Scientist: The target is a ubiquitin-like domain-containing protein from Clostridia.

Target sequence: MDQDKVIITVNFIKRNISHDLEVPLDISANELCFALFELYLPSTEESFEHYYLRTERPIALLKGDSTLREFGIRNGSIINITR

Starting nanobody, numbered sequentially along its chain: QVQLQESGGGLVQAGGSLRLSCAASGRSLSDSAMGWYRQAPGKEREFVATILSVGVANYADSVKGRFTISRDNAKNTVYLQMNSLKPEDTAVYYCAAPRGRYTSYPPFSEEAYAYWGQGTQVTVSS

Colleague: Every structure and outcome here is a computed view of the interface, not a laboratory measurement.

Scientist: The first trial is Ala57→Asn, in the binder's CDR2. Would it be worth keeping?

Colleague: Not especially; predicted binding barely changes. Both residues make a backbone hydrogen bond with target Glu22. Asparagine adds another bond to it, but binder Tyr59 loses its hold on that glutamate, so the effects may cancel. New contacts from binder Ser53 and Thr103 to target Glu38 and Leu39 bring no net benefit. Ala57 stays.

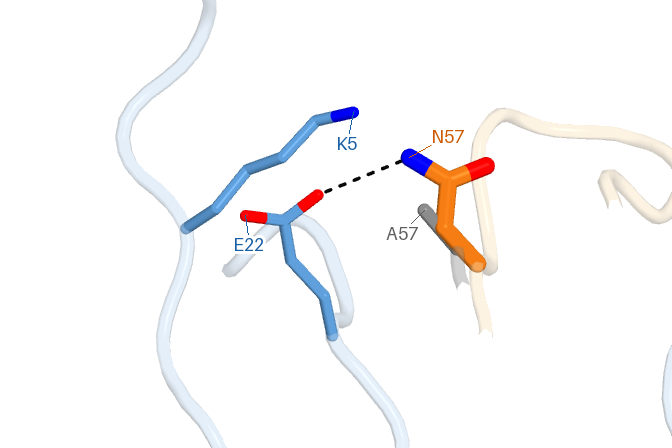
Ala57→Asn beside target Lys5 and Glu22, with the old side chain gray, the new one orange and target residues blue. Only one of the repeated predictions is pictured each time, with dashes for its possible hydrogen bonds; the text goes by what most predictions agree on, which may be fewer bonds.

Scientist: Is binding preserved with Thr103→Tyr + Pro107→Ala, in CDR3?

Colleague: Preserved and improved, in the prediction, making this the best design so far. Thr103 only grazes the target, whereas tyrosine rests against target Glu38 and hydrogen-bonds to it. Position 107 moves from target Tyr40 to Glu38 and Leu39, gaining a backbone hydrogen bond with Glu38. Alanine has the backbone NH that proline lacks, which may help, but this trial cannot separate the substitutions.

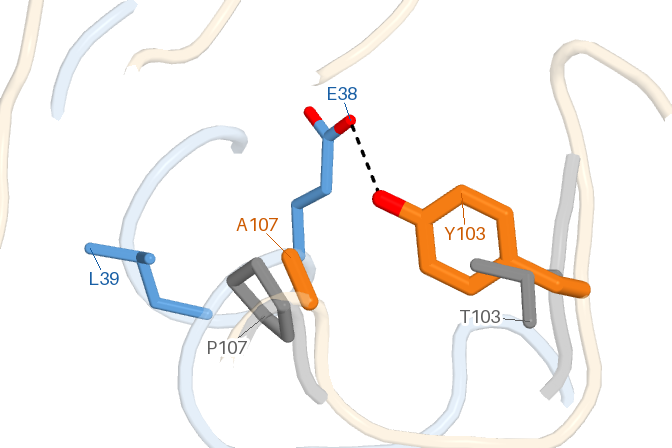
Thr103→Tyr + Pro107→Ala near target Glu38 and Leu39, with the old binder laid onto the new pose.

Scientist: Up, down or flat: binding after Ala33→Gly + Val56→Ile?

Colleague: Down, as modelled, so neither is kept. In CDR1, glycine gives up a faint contact with target Glu38. In CDR2, Val56 sits against target Val23 and Ala35, while isoleucine meets Leu21, Val23, Ile27 and Leu32. Binder Ala107 loses its backbone bond, and Leu52 and Pro106 lose some packing. Extra bulk may shift the binder, or glycine may loosen its loop.

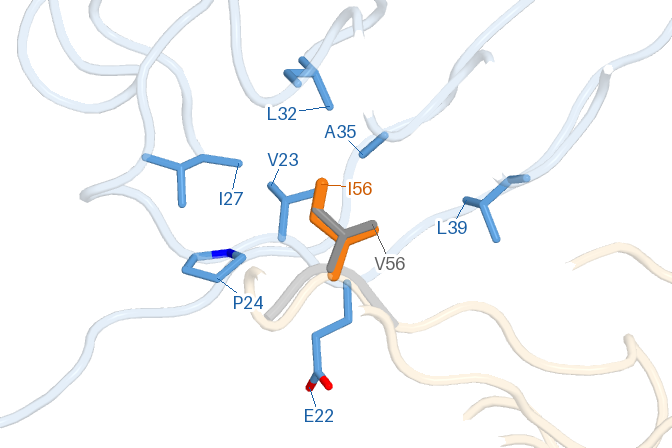
Val56→Ile among target residues including Val23, Ile27, Leu32 and Ala35.

Scientist: Would you keep or drop Val54→Thr + Tyr103→Thr?

Colleague: Either way; predicted binding doesn't shift, so the best design so far stands. Position 54 in CDR2 slackens against target Ile27, and position 103 lets go of target Glu38, while binder Tyr102 picks up target Phe34. That may compensate, or the lost contacts may matter little.

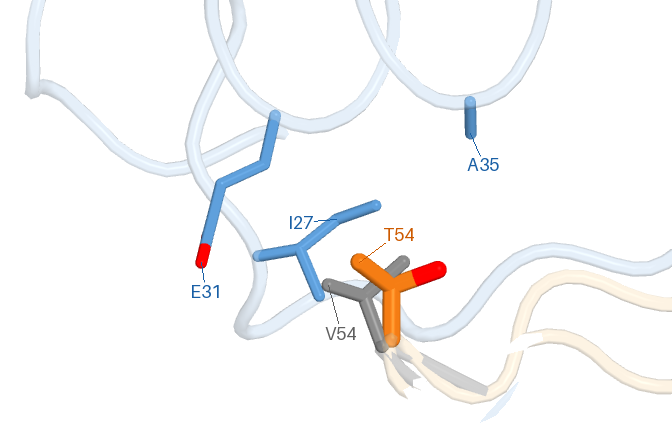
Val54→Thr beside target Ile27, Glu31 and Ala35.

Scientist: Would Gly55→Leu + Tyr102→Phe hurt how the binder sticks?

Colleague: Yes, the pair is predicted to hurt and is dropped. Both positions only skim the target before and after. Binder Val54 loses its packing against target Ile27, although framework Lys64 gains a salt bridge to target Asp20. Glycine may allow a CDR2 turn that leucine strains, but the contacts don't settle the cause.

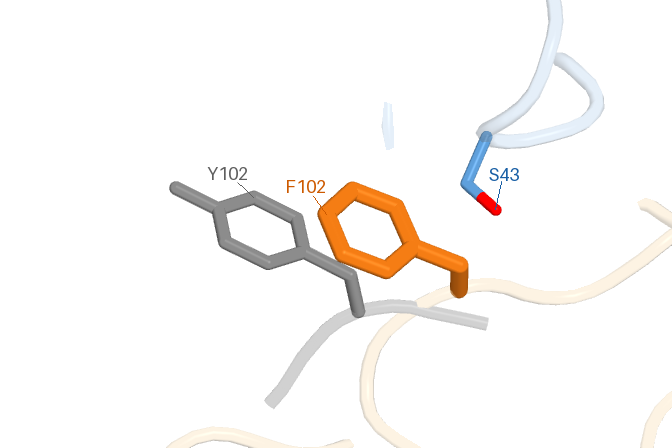
Tyr102→Phe beside target Ser43.

Scientist: Is Phe108→Val, in CDR3, expected to increase affinity?

Colleague: Yes, an increase is expected, and it is carried forward. Both side chains lie against target Leu39 and Tyr40, but valine adds a backbone hydrogen bond with Leu39. A side chain smaller than the ring probably lets the backbones approach while preserving hydrophobic contact.

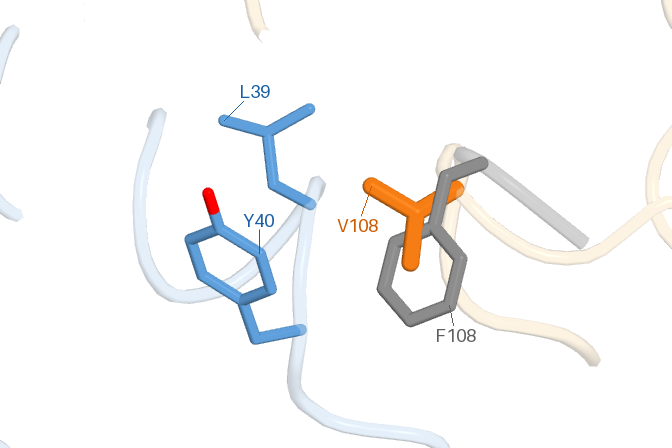
Phe108→Val beside target Leu39 and Tyr40.

Scientist: Would Tyr102→Phe be worth adopting alone?

Colleague: Not especially; computed binding hardly moves, and tyrosine stays. Removing the hydroxyl costs this CDR3 residue its contact with target Thr44, which seems dispensable. That points toward Gly55→Leu in the earlier decline, though the background now differs.

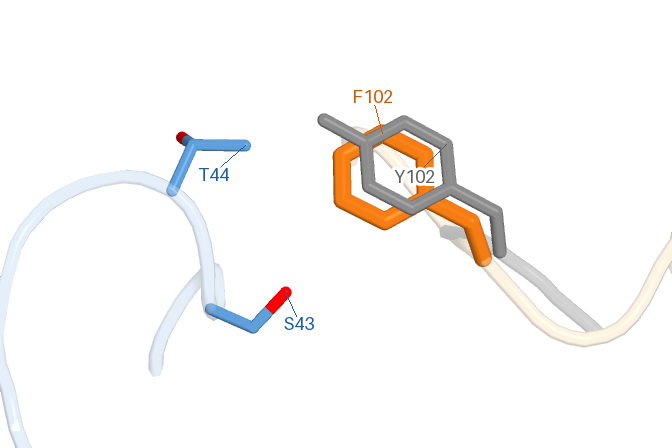
Tyr102→Phe near target Ser43 and Thr44.

Scientist: Does Asn58→Ala preserve binding?

Colleague: It improves predicted binding and joins the best design so far. In CDR2, asparagine leans on target Leu21, while alanine meets Leu39. A methyl group plausibly suits these nonpolar surroundings better than an amide, which is costly to bury without hydrogen-bond partners. Binder Tyr102 also leaves target Thr44, again suggesting that contact is optional.

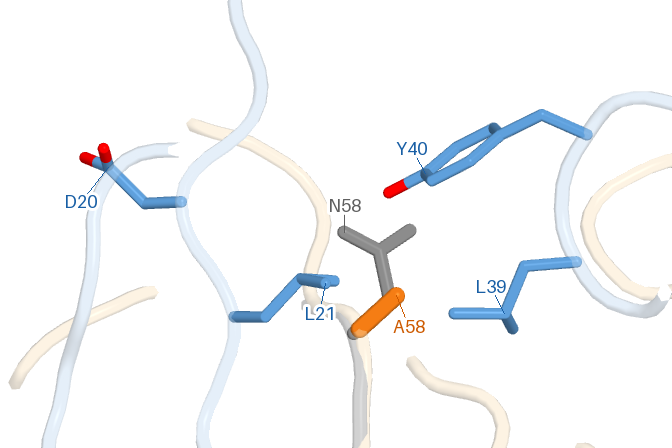
Asn58→Ala among target Asp20, Leu21, Leu39 and Tyr40.

Scientist: Is binding up, down or flat after Tyr59→Asn?

Colleague: Flat, by prediction. The CDR2 tyrosine lies against target Glu22 and hydrogen-bonds to it, while the shorter asparagine makes no lasting contact. Perhaps water satisfies the glutamate about as well. Tyr59 stays.

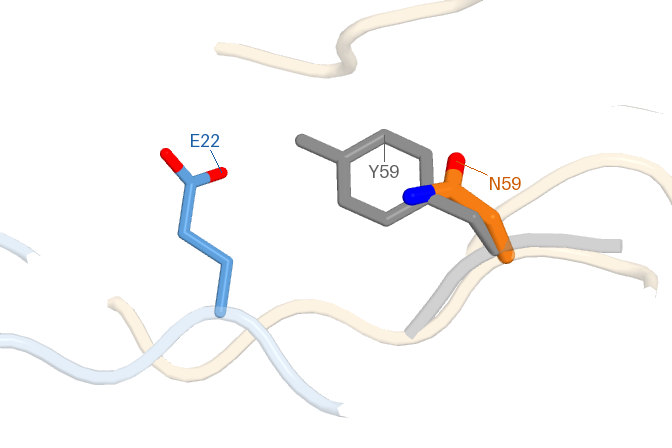
Tyr59→Asn beside target Glu22.

Scientist: Keep or drop Ser104→Asn?

Colleague: Either would do; modelled binding is about level, so serine remains. It only brushes target Ser43, and asparagine only brushes Pro42 and Ser43. This part of CDR3 seems too peripheral for a modest polar exchange to matter.

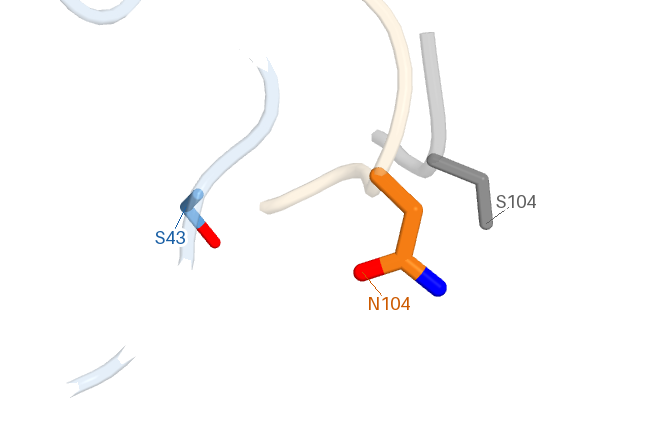
Ser104→Asn beside target Ser43.

Scientist: Would Val56→Met hurt binding?

Colleague: Yes, it's predicted to, so valine stays. Methionine retains the contacts with target Val23 and Ala35 and adds Leu21, Leu32, Leu36 and Leu39. Those additions don't explain a decline, but a long, flexible chain may crowd the site or be costly to immobilize. The variant containing Ile56 also fares worse, consistent with a size limit.

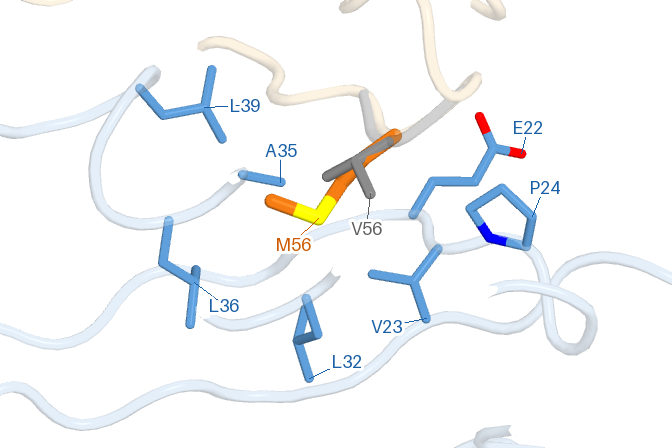
Val56→Met among target residues including Val23, Leu32, Ala35, Leu36 and Leu39.

Scientist: Should Val108→Ile raise affinity?

Colleague: No; no real change is expected, and valine is retained. Isoleucine makes the same backbone bond with target Leu39 and the same contacts with Leu39 and Tyr40. Either branched aliphatic side chain appears to fit.

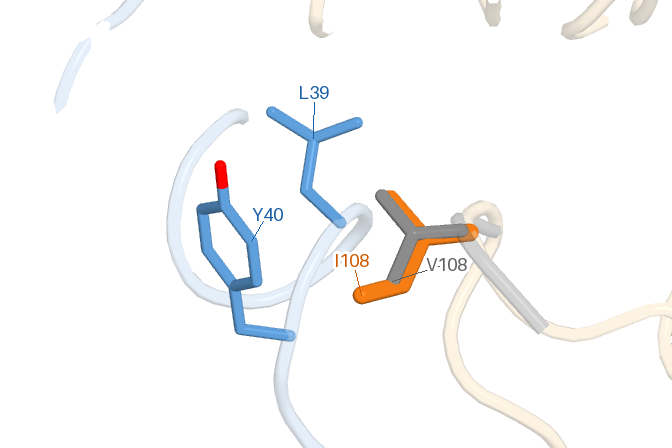
Val108→Ile beside target Leu39 and Tyr40.

Scientist: If Tyr103→Thr were adopted alone, would it be worth keeping?

Colleague: Not especially; predicted binding is much the same, so tyrosine stays. Threonine gives up both the packing and the hydrogen bond with target Glu38 at no evident cost. This suggests that Pro107→Ala matters more in the earlier pair, though it is never tested alone.

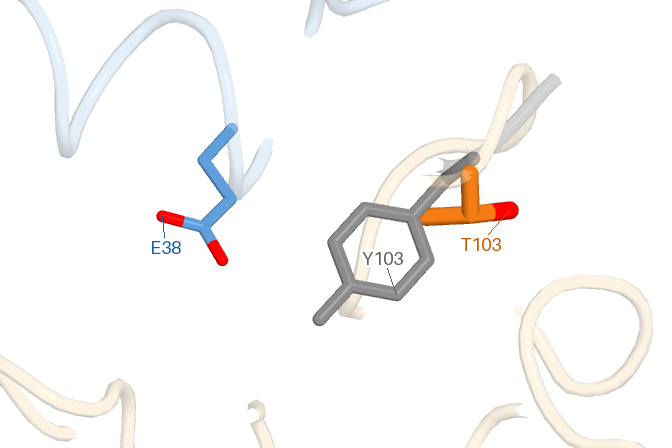
Tyr103→Thr beside target Glu38.

Scientist: Is binding preserved with Tyr59→Asp?

Colleague: Yes, essentially preserved in the prediction, with no reason to switch. Like asparagine, aspartate loses tyrosine's contacts with target Glu22. It may sit too far away for the like charges to repel much.

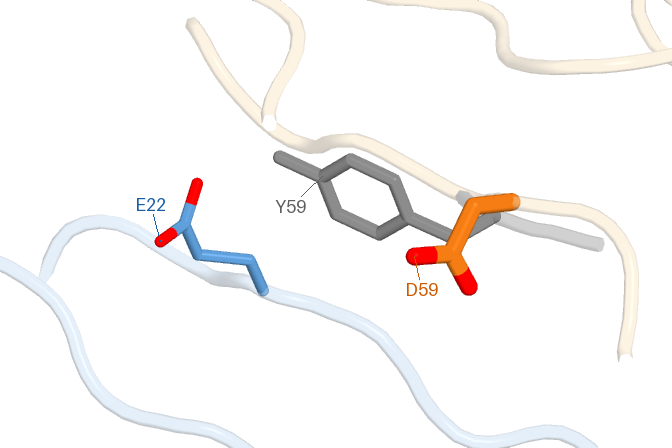
Tyr59→Asp beside target Glu22.

Scientist: Up, down or flat for Ala107→Lys?

Colleague: Flat, as computed, and alanine stays. Lysine keeps the backbone bonds that alanine now makes with target Glu38 and Leu39. It still rests on Glu38, but loses the packing against Leu39 and forms no salt bridge. The backbone seems to matter more here than the side chain.

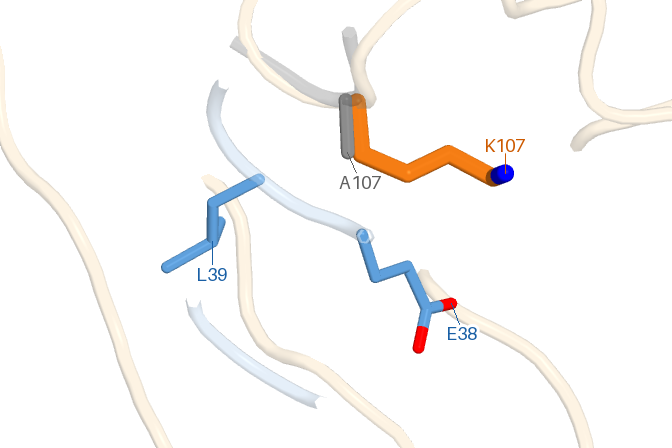
Ala107→Lys beside target Glu38 and Leu39.

Scientist: Would you keep or drop Leu52→Arg, in CDR2?

Colleague: Drop it; predicted binding suffers badly. Leucine nestles against Ala35, Glu38 and Leu39 on the target's helix. Arginine gains a salt bridge with Glu38 but loses Leu39. Binder Ala107 and Val108 also lose packing against that helix, and binder Gly55 loses its backbone bond to target Lys5. A long, charged side chain probably disrupts a hydrophobic patch that both loops share.

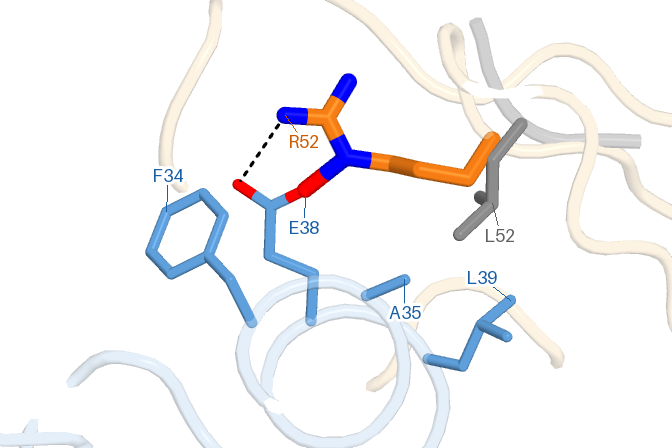
Leu52→Arg among target Phe34, Ala35, Glu38 and Leu39.

Scientist: Would Ala58→Tyr hurt the binder's grip?

Colleague: Yes, weaker binding is predicted, so alanine remains. Tyrosine trades target Leu39 for His19 and Leu21. Asparagine also misses Leu39, which suggests that only a small side chain settles against it here.

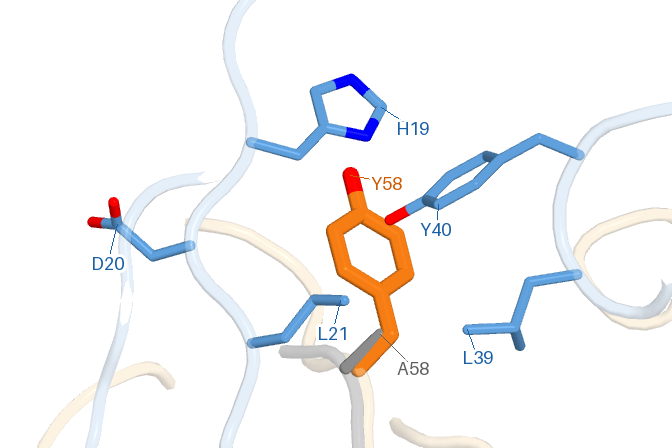
Ala58→Tyr among target His19, Asp20, Leu21, Leu39 and Tyr40.

Scientist: Which design is best overall?

Colleague: The one carrying Asn58→Ala + Thr103→Tyr + Pro107→Ala + Phe108→Val. It is predicted to bind far better than the start, with a confidently modelled interface.

Its sequence: QVQLQESGGGLVQAGGSLRLSCAASGRSLSDSAMGWYRQAPGKEREFVATILSVGVAAYADSVKGRFTISRDNAKNTVYLQMNSLKPEDTAVYYCAAPRGRYYSYPAVSEEAYAYWGQGTQVTVSS

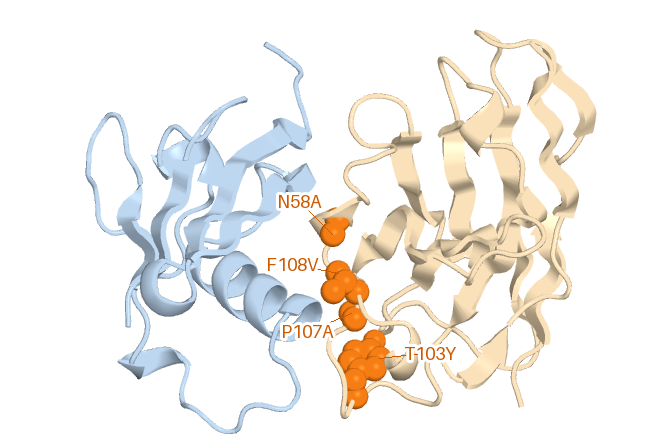
The whole final complex, with the target pale blue, the binder pale orange and side chains that differ from the start as orange spheres.

Scientist: What does this target want from a binder?

Colleague: The predictions favor compact nonpolar packing around target Ala35 and Leu39, extending to Val23 and Tyr40. On the binder, that means leucine at 52, valine at 56, alanine at 58, and valine or isoleucine at 108. They also favor backbone hydrogen bonds from binder positions 107 and 108 to target Glu38 and Leu39, with alanine or lysine serving at 107. The backbones of binder Gly55 and Ala57 hold target Lys5 and Glu22, while binder positions 59 and 102 to 104 tolerate the substitutions tried.

They argue against arginine at 52, extra bulk at 56 or 58 and phenylalanine at 108, and less certainly against leucine at 55 and proline at 107. Added contacts, even a salt bridge, seem not to repay disturbing the fit against the target's helix.